Nanobody changes at a site on a WbqC family protein

A tryptophan on a loop marks the site examined here on a bacterial WbqC family protein, with several tyrosines and scattered charged side chains for company. The binder is a nanobody. All structures and binding outcomes below are computed by a model, and none comes from an experiment.

Target sequence: MKIAIMQPYIFPYIGYFQLINAADIFVIYDDVNYIKQGWINRNYILANGKRQLITLELKGASSFKLINEITLGRNRKKLIKTIFQAYTKAPYFSEVFPLIEKILDFKNENLAAYITNSLENIIDFLDIRTDLVVSSRIEKSKDLKAQARVLDICRSLKGDAYINLTRGAALYSKDEFNKHSIKLYIIKKKDIAYKQFRNEYIHDLSIIDVLMFNPKDEIKKMLNAYELTE

Starting nanobody: QVQLVESGGGLVQAGGSLRLSCAASGSISVFNLMGWYRQAPGKQREVVATSAIGREPEYADSVKGRFTISRDNDKNTVDLQMNNLKPEDTADYYCRAVTADRFYGQSDYWGQGTQVTVSS

Predicted complex (target, then binder):
């Protein structure tokens, strides 16, 4: 059983979904501290031939709070309009925009729950069968940090492999994972390119861009365009 | 690769001061957050002070007005000035640095810690 653990990211890039697809269980890491100026609530989309930052507004965010203690602000209607304007002429807009609206119209003020719902909707759309679980609902020792906490989560879920996007030899010891009978893998995205509007290709944008410009069957191929290394 | 090295801990009398320093080695020029945590014997590790890029420092209520966090991005250091120390400030103090990457997620780096003992 392969485990992956990652902070919840709003509309993340395709590699995030490659990580979900590669795992049997994906753990949404909602019980770690929120980091200001990070990517939990921000990403880039395509607008006017270049990347444009979009931000999910938060209320009272602090690095002293856990991600699951953060409350949403009030810009969701503005985000819907921004995405509409950016992608209204994209080839798959009619199919994809209702999904984006459903996600952004979700009635929950909790940041972690809101992003969890967004991820659930996108993986359902992409026919990804991975189980999403929420870290705060997993039995684990509260004293453990970093690698030890990851190992404890894997033990609780009966995982025998862990997959991470990080180049984590400095963060994670393969030997320590092996002592717990867990194989440590690093996932690496292969190059992906596709036609956008008339612009030169801008790589590694939000999943929104991938959805808007590609048919579902091509995206499913992209979900497997990675390597696992030990 | 990033390594964090703390210094400046020690034994101090109540009412005294200490300055903790944390130096980050490596080629990373931008940490989204640097901060100090502490762990007293038998207790959970708790956040003391944080400095996020482009934001005002944040402090635990128990240290506000006594502790000051400062960052030097040119030297890749984060310091904690601790004034008017109390016995309840006795703990191991840990430096933390975080990178937030759009592709690789968040990477947490922790120092090995430095002991602060405040005698009454």
């Amino acid at each position: 059983m392969k485990i992956a653990i990652m902070q919840p990211y709003i509309f993340p890039y395709i590699g995030y979904f490659q990580l979900i697809n590669a795992a049997d269980i994906f753990v949404i890491y909602d019980d770690v501290n929120y980091i200001k100026q990070g990517w939990i609530n921000r990403n880039y989309i395509l607008a006017n031939g270049k990347r444009q930052l979009i931000t999910l507004e938060l209320k009272g965010a602090s690095s002293f709070k856990l991600i699951n203690e953060i409350t949403l602000g009030r810009n969701r209607k503005k985000l819907i309009k921004t995405i509409f304007q950016a992608y209204t002429k994209a080839p798959y807009f009619s199919e994809v925009f209702p999904l984006i609206e459903k996600i952004l119209d979700f009635k929950n003020e909790n940041l972690a729950a809101y992003i969890t719902n967004s991820l659930e909707n996108i993986i359902d759309f992409l026919d990804i069968r991975t189980d999403l679980v929420v870290s705060s609902r997993i039995e684990k020792s509260k004293d453990l940090k970093a690698q030890a906490r990851v190992l404890d989560i894997c033990r609780s879920l009966k995982g025998d492999a862990y997959i991470n996007l990080t180049r984590g030899a400095a963060l994670y010891s393969k030997d320590e994972f092996n002592k717990h009978s867990i194989k440590l893998y690093i996932i690496k995205k292969k190059d992906i390119a596709y036609k956008q509007f008339r612009n030169e290709y801008i790589h590694d944008l939000s999943i929104i861009d991938v959805l808007m410009f590609n048919p579902k069957d091509e995206i499913k191929k992209m979900l497997n365009a990675y390597e696992l290394t030990e | 690769q990033v390594q964090l090295v703390e210094s400046g801990g020690g034994l101090v009398q109540a009412g005294g001061s200490l300055r903790l320093s944390c130096a980050a080695s490596g080629s990373i020029s931008v940490f989204n957050l640097m901060g100090w945590y502490r762990q007293a014997p038998g207790k959970q590790r708790e956040v003391v002070a944080t400095s996020a890029i482009g934001r005002e420092p944040e402090y635990a209520d128990s240290v506000k007005g006594r502790f000051t966090i400062s960052r030097d991005n040119d030297k890749n250091t984060v310091d904690l000035q601790m004034n008017n120390l109390k016995p309840e400030d006795t703990a191991d103090y840990y430096c933390r640095a975080v990178t937030a990457d759009r592709f690789y997620g968040q990477s947490d780096y922790w120092g090995q810690g430095t002991q602060v003992t405040v005698s009454s």

Numbering runs sequentially along each chain, not by an antibody scheme, and "position" always refers to the binder. Initially, CDR3 lies against target W39, Y9, Y13 and I35, while CDR2 meets target K36 and the loop from S62 to F64. Each variant is compared with the parent sequence, the best design up to that point.

Variant 1. R to L at position 55 and G to N at position 105 leave predicted binding about the same. In CDR2, leucine keeps the arginine's contact with target K36 and adds Q37. In CDR3, asparagine hydrogen bonds to the backbone of target I5 and L165, but binder R102 loses its bond to target N43. Gains and losses may cancel, and neither change is kept.

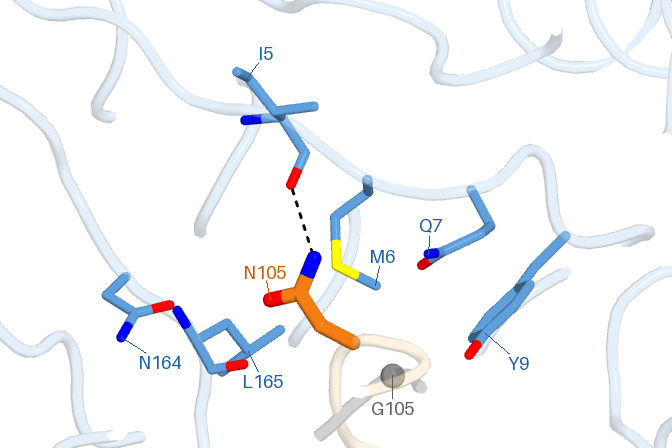
G to N at position 105 near target I5, M6 and L165, with the old side chain gray, the new one orange and target residues blue. These views use one predicted model apiece and draw its polar contacts as dashes; the description keeps to bonds found in a majority of the models.

Variant 2. G to E at position 54 with R to K at position 96 is superior by the score. The CDR3 lysine hydrogen bonds to target N33, which arginine only grazed, while the CDR2 glutamate merely brushes target Q37. The new bond is a plausible cause, though neither change is tested alone. Both enter the parent sequence.

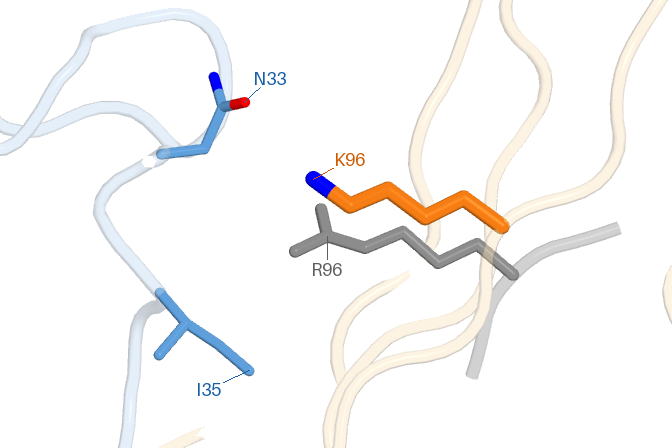
R to K at position 96, with target N33 and I35.

Variant 3. R to F at position 102 and Y to S at position 104 are predicted to diminish binding sharply. Phenylalanine still lies against target W39 and Y44, but cannot make the arginine's hydrogen bonds to target N43 and the D204 backbone. Serine gives up the tyrosine's contact with target L165. Either loss could matter.

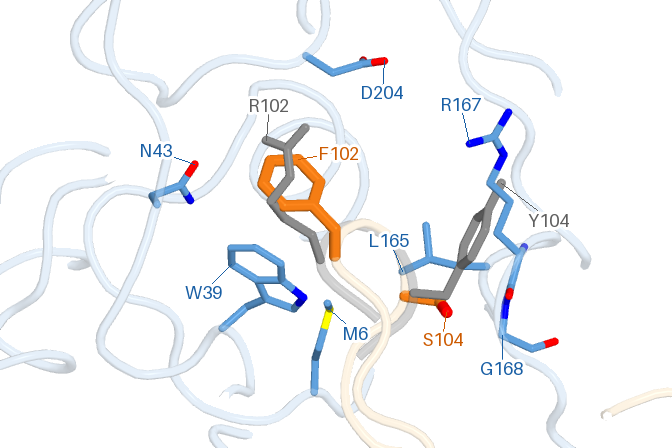
R to F at position 102 and Y to S at position 104, near target W39, N43, L165 and D204.

Variant 4. With E to D at position 58, Y to L at position 59 and R to I at position 102, the nanobody is far less likely to bind, by the model. No reliable pose emerges, so new contacts cannot be read. The changes disturb two likely anchors: binder R102, and binder E58, which bonds to target K36, S62 and S63.

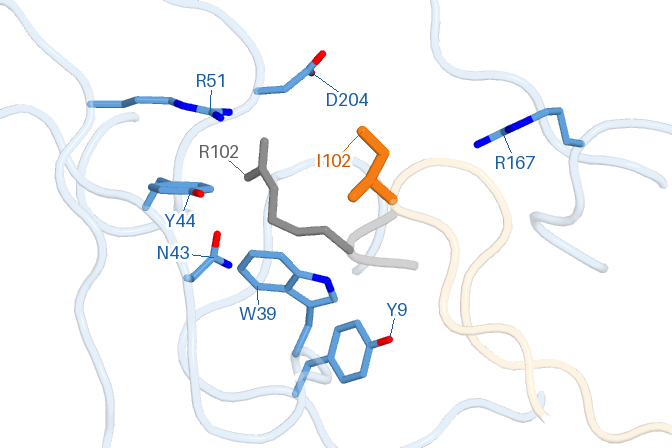
R to I at position 102, laid onto the earlier design's pose beside target W39, Y44 and D204.

Variant 5. Y to G at position 104, G to F at position 105 and Q to R at position 106 are expected to enhance affinity. Glycine gives up the tyrosine's packing, while the new phenylalanine rests on target R167, G168 and L171. Arginine hydrogen bonds to target Q7 and N33 and extends to V32. The ring seems to suit this helix and loop surface, and the arginine offers both donors and a long nonpolar stem. All three are carried forward.

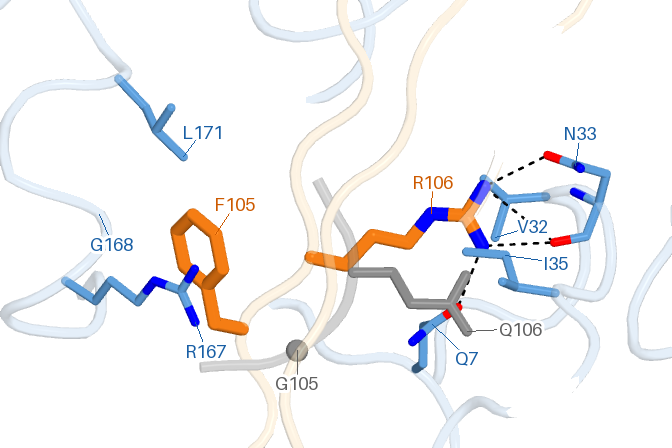
G to F at position 105 and Q to R at position 106, with target Q7, N33, R167 and L171.

Variant 6. F to G at position 105 and R to Q at position 106 give a design that is inferior by the score. The ring's packing disappears, glutamine falls short of target V32, and binder D101 loses a salt bridge to target R167. Since G104 remains, the reverted pair evidently contributes, though their shares are unknown.

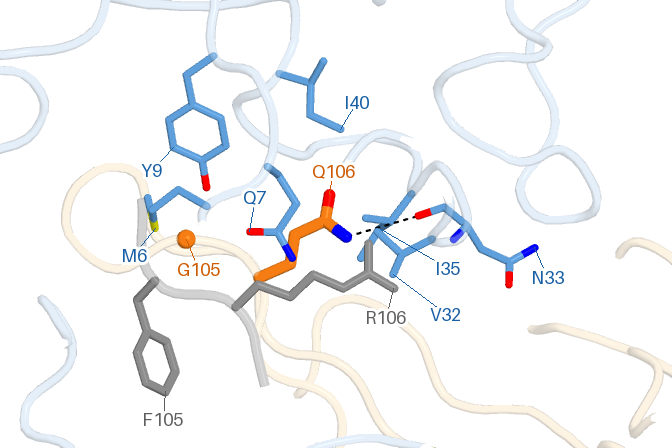
F to G at position 105 and R to Q at position 106, near target Q7, V32 and N33.

Variant 7. A to N at position 52, Y to G at position 59 and R to E at position 102 are expected to reduce affinity greatly. Both CDR2 positions have little contact before or after. Glutamate leaves target W39, Y44 and D204 for Y13, and the pose shifts. Although the arginine sits near the like charge of target R51, reversing its charge brings no evident benefit.

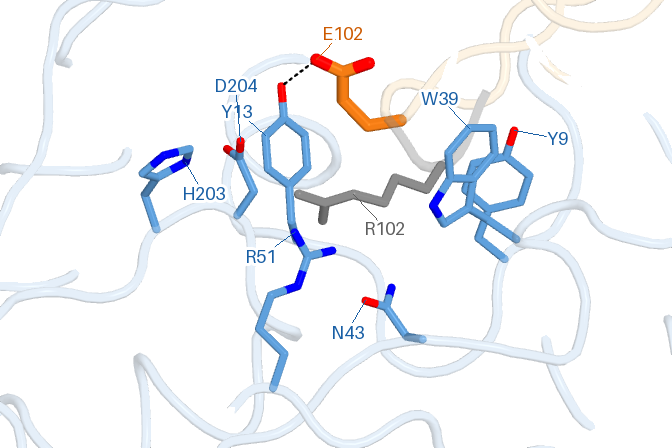
R to E at position 102, among target Y13, W39, R51 and D204.

Variant 8. G to F at position 104 with Y to K at position 109 is far inferior by the score. Phenylalanine fills space among target M6, Y9, Y13 and Y16, but lysine loses the tyrosine's packing on target L171, and binder R106 loses a bond to target N33. The added bulk may displace CDR3.

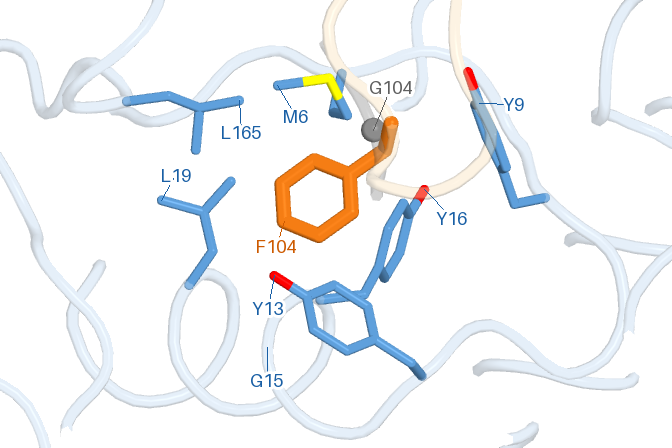
G to F at position 104, among target M6, Y9, Y13 and Y16.

Variant 9. A to I at position 100 and S to V at position 107 make binding much less likely, by the model. Isoleucine gains packing on target I35, and valine meets target L171 as serine did. Binder D101, however, loses its bonds to target Y9 and R167, suggesting that these branched side chains disturb the loop.

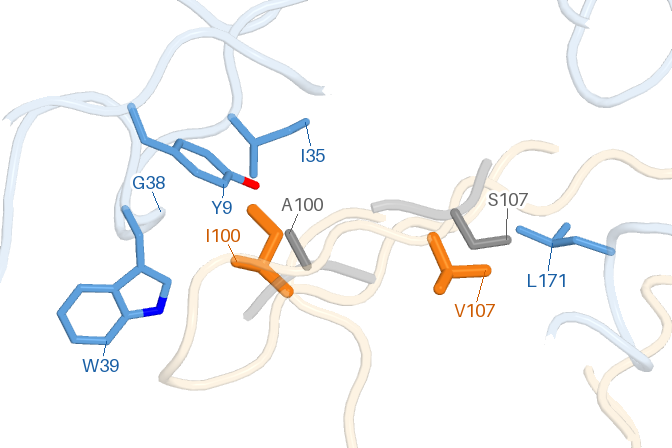
A to I at position 100 and S to V at position 107, with target I35 and L171.

Variant 10. A large drop in predicted binding follows G to L at position 104 and F to E at position 105. Leucine settles against target T166 and R167, while glutamate abandons the ring's site to bond with target Y162 and Y172. These bonds apparently cannot replace the aromatic packing and the binder's D101 salt bridge, which also goes.

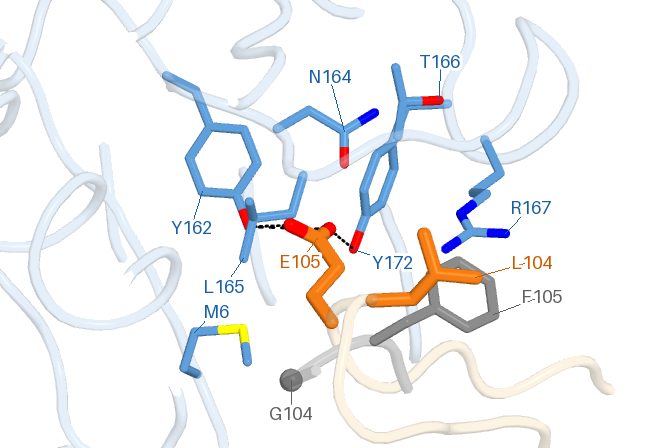
G to L at position 104 and F to E at position 105, near target Y162, R167 and Y172.

Variant 11. E to K at position 58, D to E at position 101 and G to Y at position 104 are predicted to diminish binding severely. The model finds no dependable pose. Lysine could repel the glutamate's former partner, target K36, and a longer acid might fit target R167 poorly, but the causes cannot be separated.

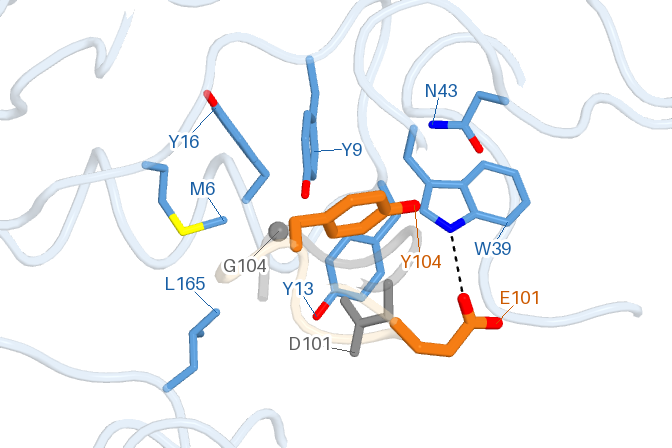
D to E at position 101 and G to Y at position 104, with target Y9, Y13 and W39.

Variant 12. The combination of E to D at position 58, R to Q at position 102 and F to Y at position 103 is much inferior by the score. Aspartate keeps the salt bridge to target K36 but, perhaps being too short, loses S62, S63 and F64. Glutamine retains target W39 without Y44 or the D204 backbone bond, and tyrosine moves from target D204 toward G15 and L165.

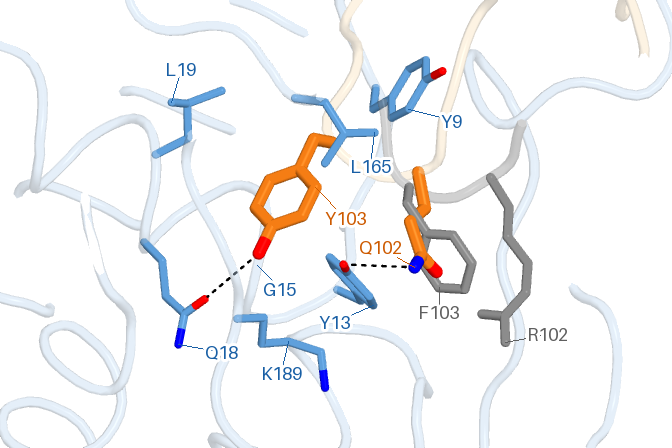
R to Q at position 102 and F to Y at position 103, near target Y13, G15 and L165.

Variant 13. R to M at position 106 and Y to R at position 109 are expected to reduce affinity steeply. Methionine's side chain cannot donate hydrogen bonds to target Q7 or N33, and binder K96 also lets go of N33. The new arginine scarcely reaches target L171, where tyrosine packed.

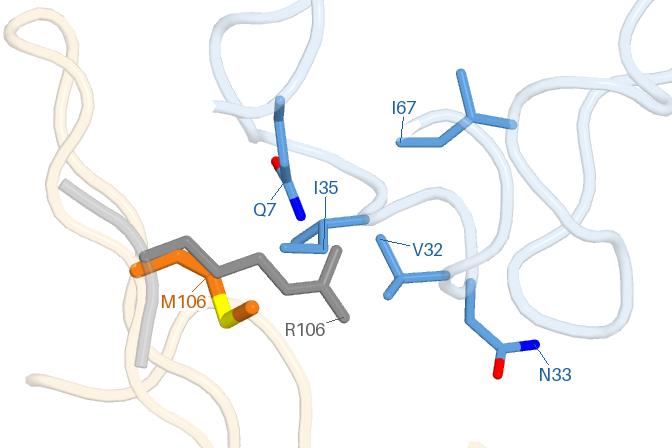
R to M at position 106, with target Q7, V32, N33 and I35.

Variant 14. By the model, K to R at position 96 with G to N at position 104 is far less likely to bind. Arginine keeps the bond to target N33, and asparagine adds packing on target M6, Y9, Y13 and Y16. The contacts do not explain the decline, though the loop may now need glycine's backbone freedom.

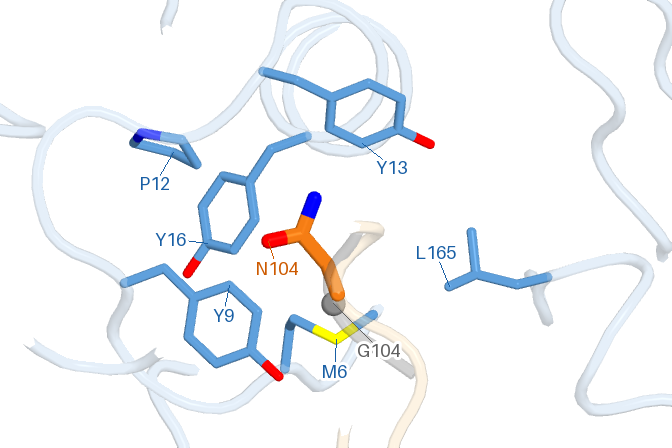
G to N at position 104, among target M6, Y9, Y13 and Y16.

Variant 15. I to P at position 28 and R to A at position 55 are predicted to boost binding. Position 28, in CDR1, makes no steady contact either way. Alanine drops the arginine's bond to target Q37 but stays against K36, on which binder E58 now packs. Proline may stiffen CDR1, or a small neutral residue may suit the target lysine; charge removal alone is a doubtful explanation, since variant 1 also removes it without gain. Both join the parent sequence.

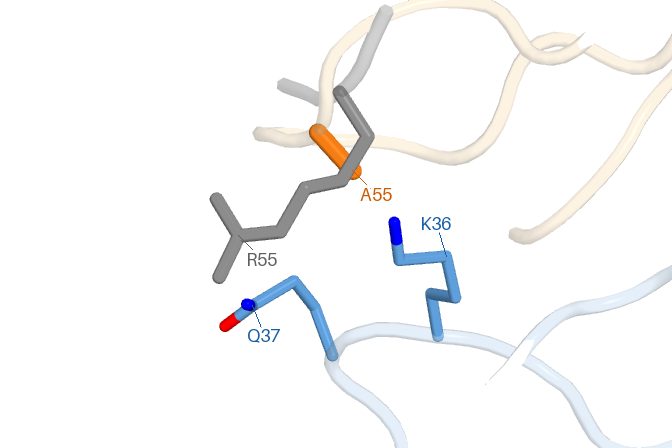
R to A at position 55, beside target K36 and Q37.

Variant 16. K to R at position 96, T to L at position 99 and R to Q at position 106 prove far inferior by the score. Positions 96 and 106 both lose their hydrogen bonds to target N33, a likely cause. Leucine makes no steady contact where threonine brushed target R167.

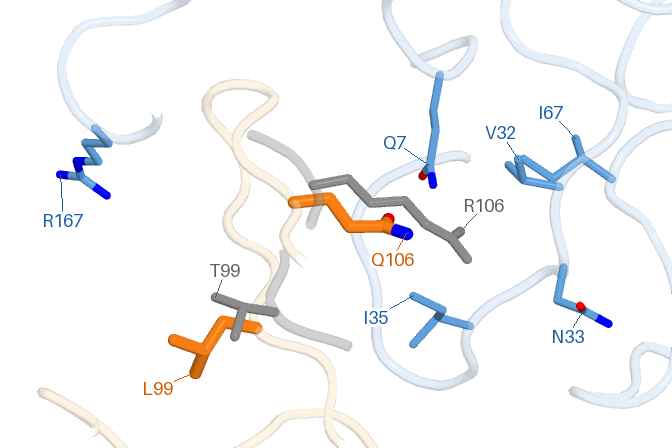
T to L at position 99 and R to Q at position 106, with target Q7, N33 and R167.

Variant 17. E to D at position 54, F to L at position 103 and S to G at position 107 leave expected affinity essentially unchanged. Leucine packs on target Y13 and D204 as phenylalanine did, so a ring seems optional there. Aspartate remains peripheral, and glycine loosens the contact with target L171. The parent sequence stands.

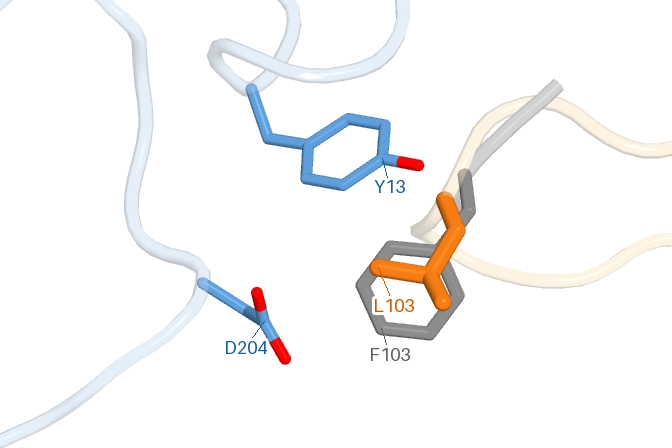
F to L at position 103, against target Y13 and D204.

The best design is variant 15, far superior to the start by the score and with a confidently predicted interface. It carries P28, E54, A55, K96, G104, F105 and R106.

Final nanobody: QVQLVESGGGLVQAGGSLRLSCAASGSPSVFNLMGWYRQAPGKQREVVATSAIEAEPEYADSVKGRFTISRDNDKNTVDLQMNNLKPEDTADYYCKAVTADRFGFRSDYWGQGTQVTVSS

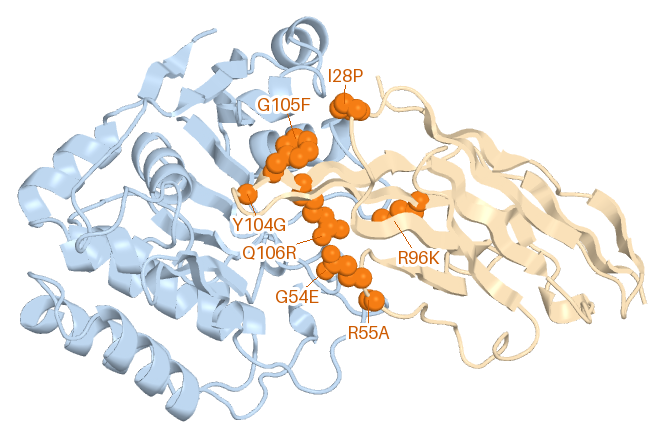
The final complex, with the target pale blue, the binder pale orange and side chains that differ from the start as orange spheres.

The predictions favor a binder that works mainly through CDR3, although every variant combines changes, so individual roles are inferred. Position 102 suits arginine, which packs on target W39 and Y44 while bonding to the D204 backbone. Position 101 suits aspartate, paired with target R167. Lysine at 96 and arginine at 106 supply donors to target N33, the latter also to Q7. Aromatic rings at 105 and 109 cover target L171, while 103 accepts phenylalanine or leucine. In CDR2, glutamate at 58 spans target K36 and the loop from S62 to F64, with alanine sufficient at 55.

The same predictions argue against replacing binder R102, shortening or reversing the charge of E58, putting charges at 105 or 109, enlarging 100 and 107 together, and adding a side chain at 104 once F105 and R106 are present. Extra packing is not favored when it costs the polar contacts that appear to hold CDR3 in place.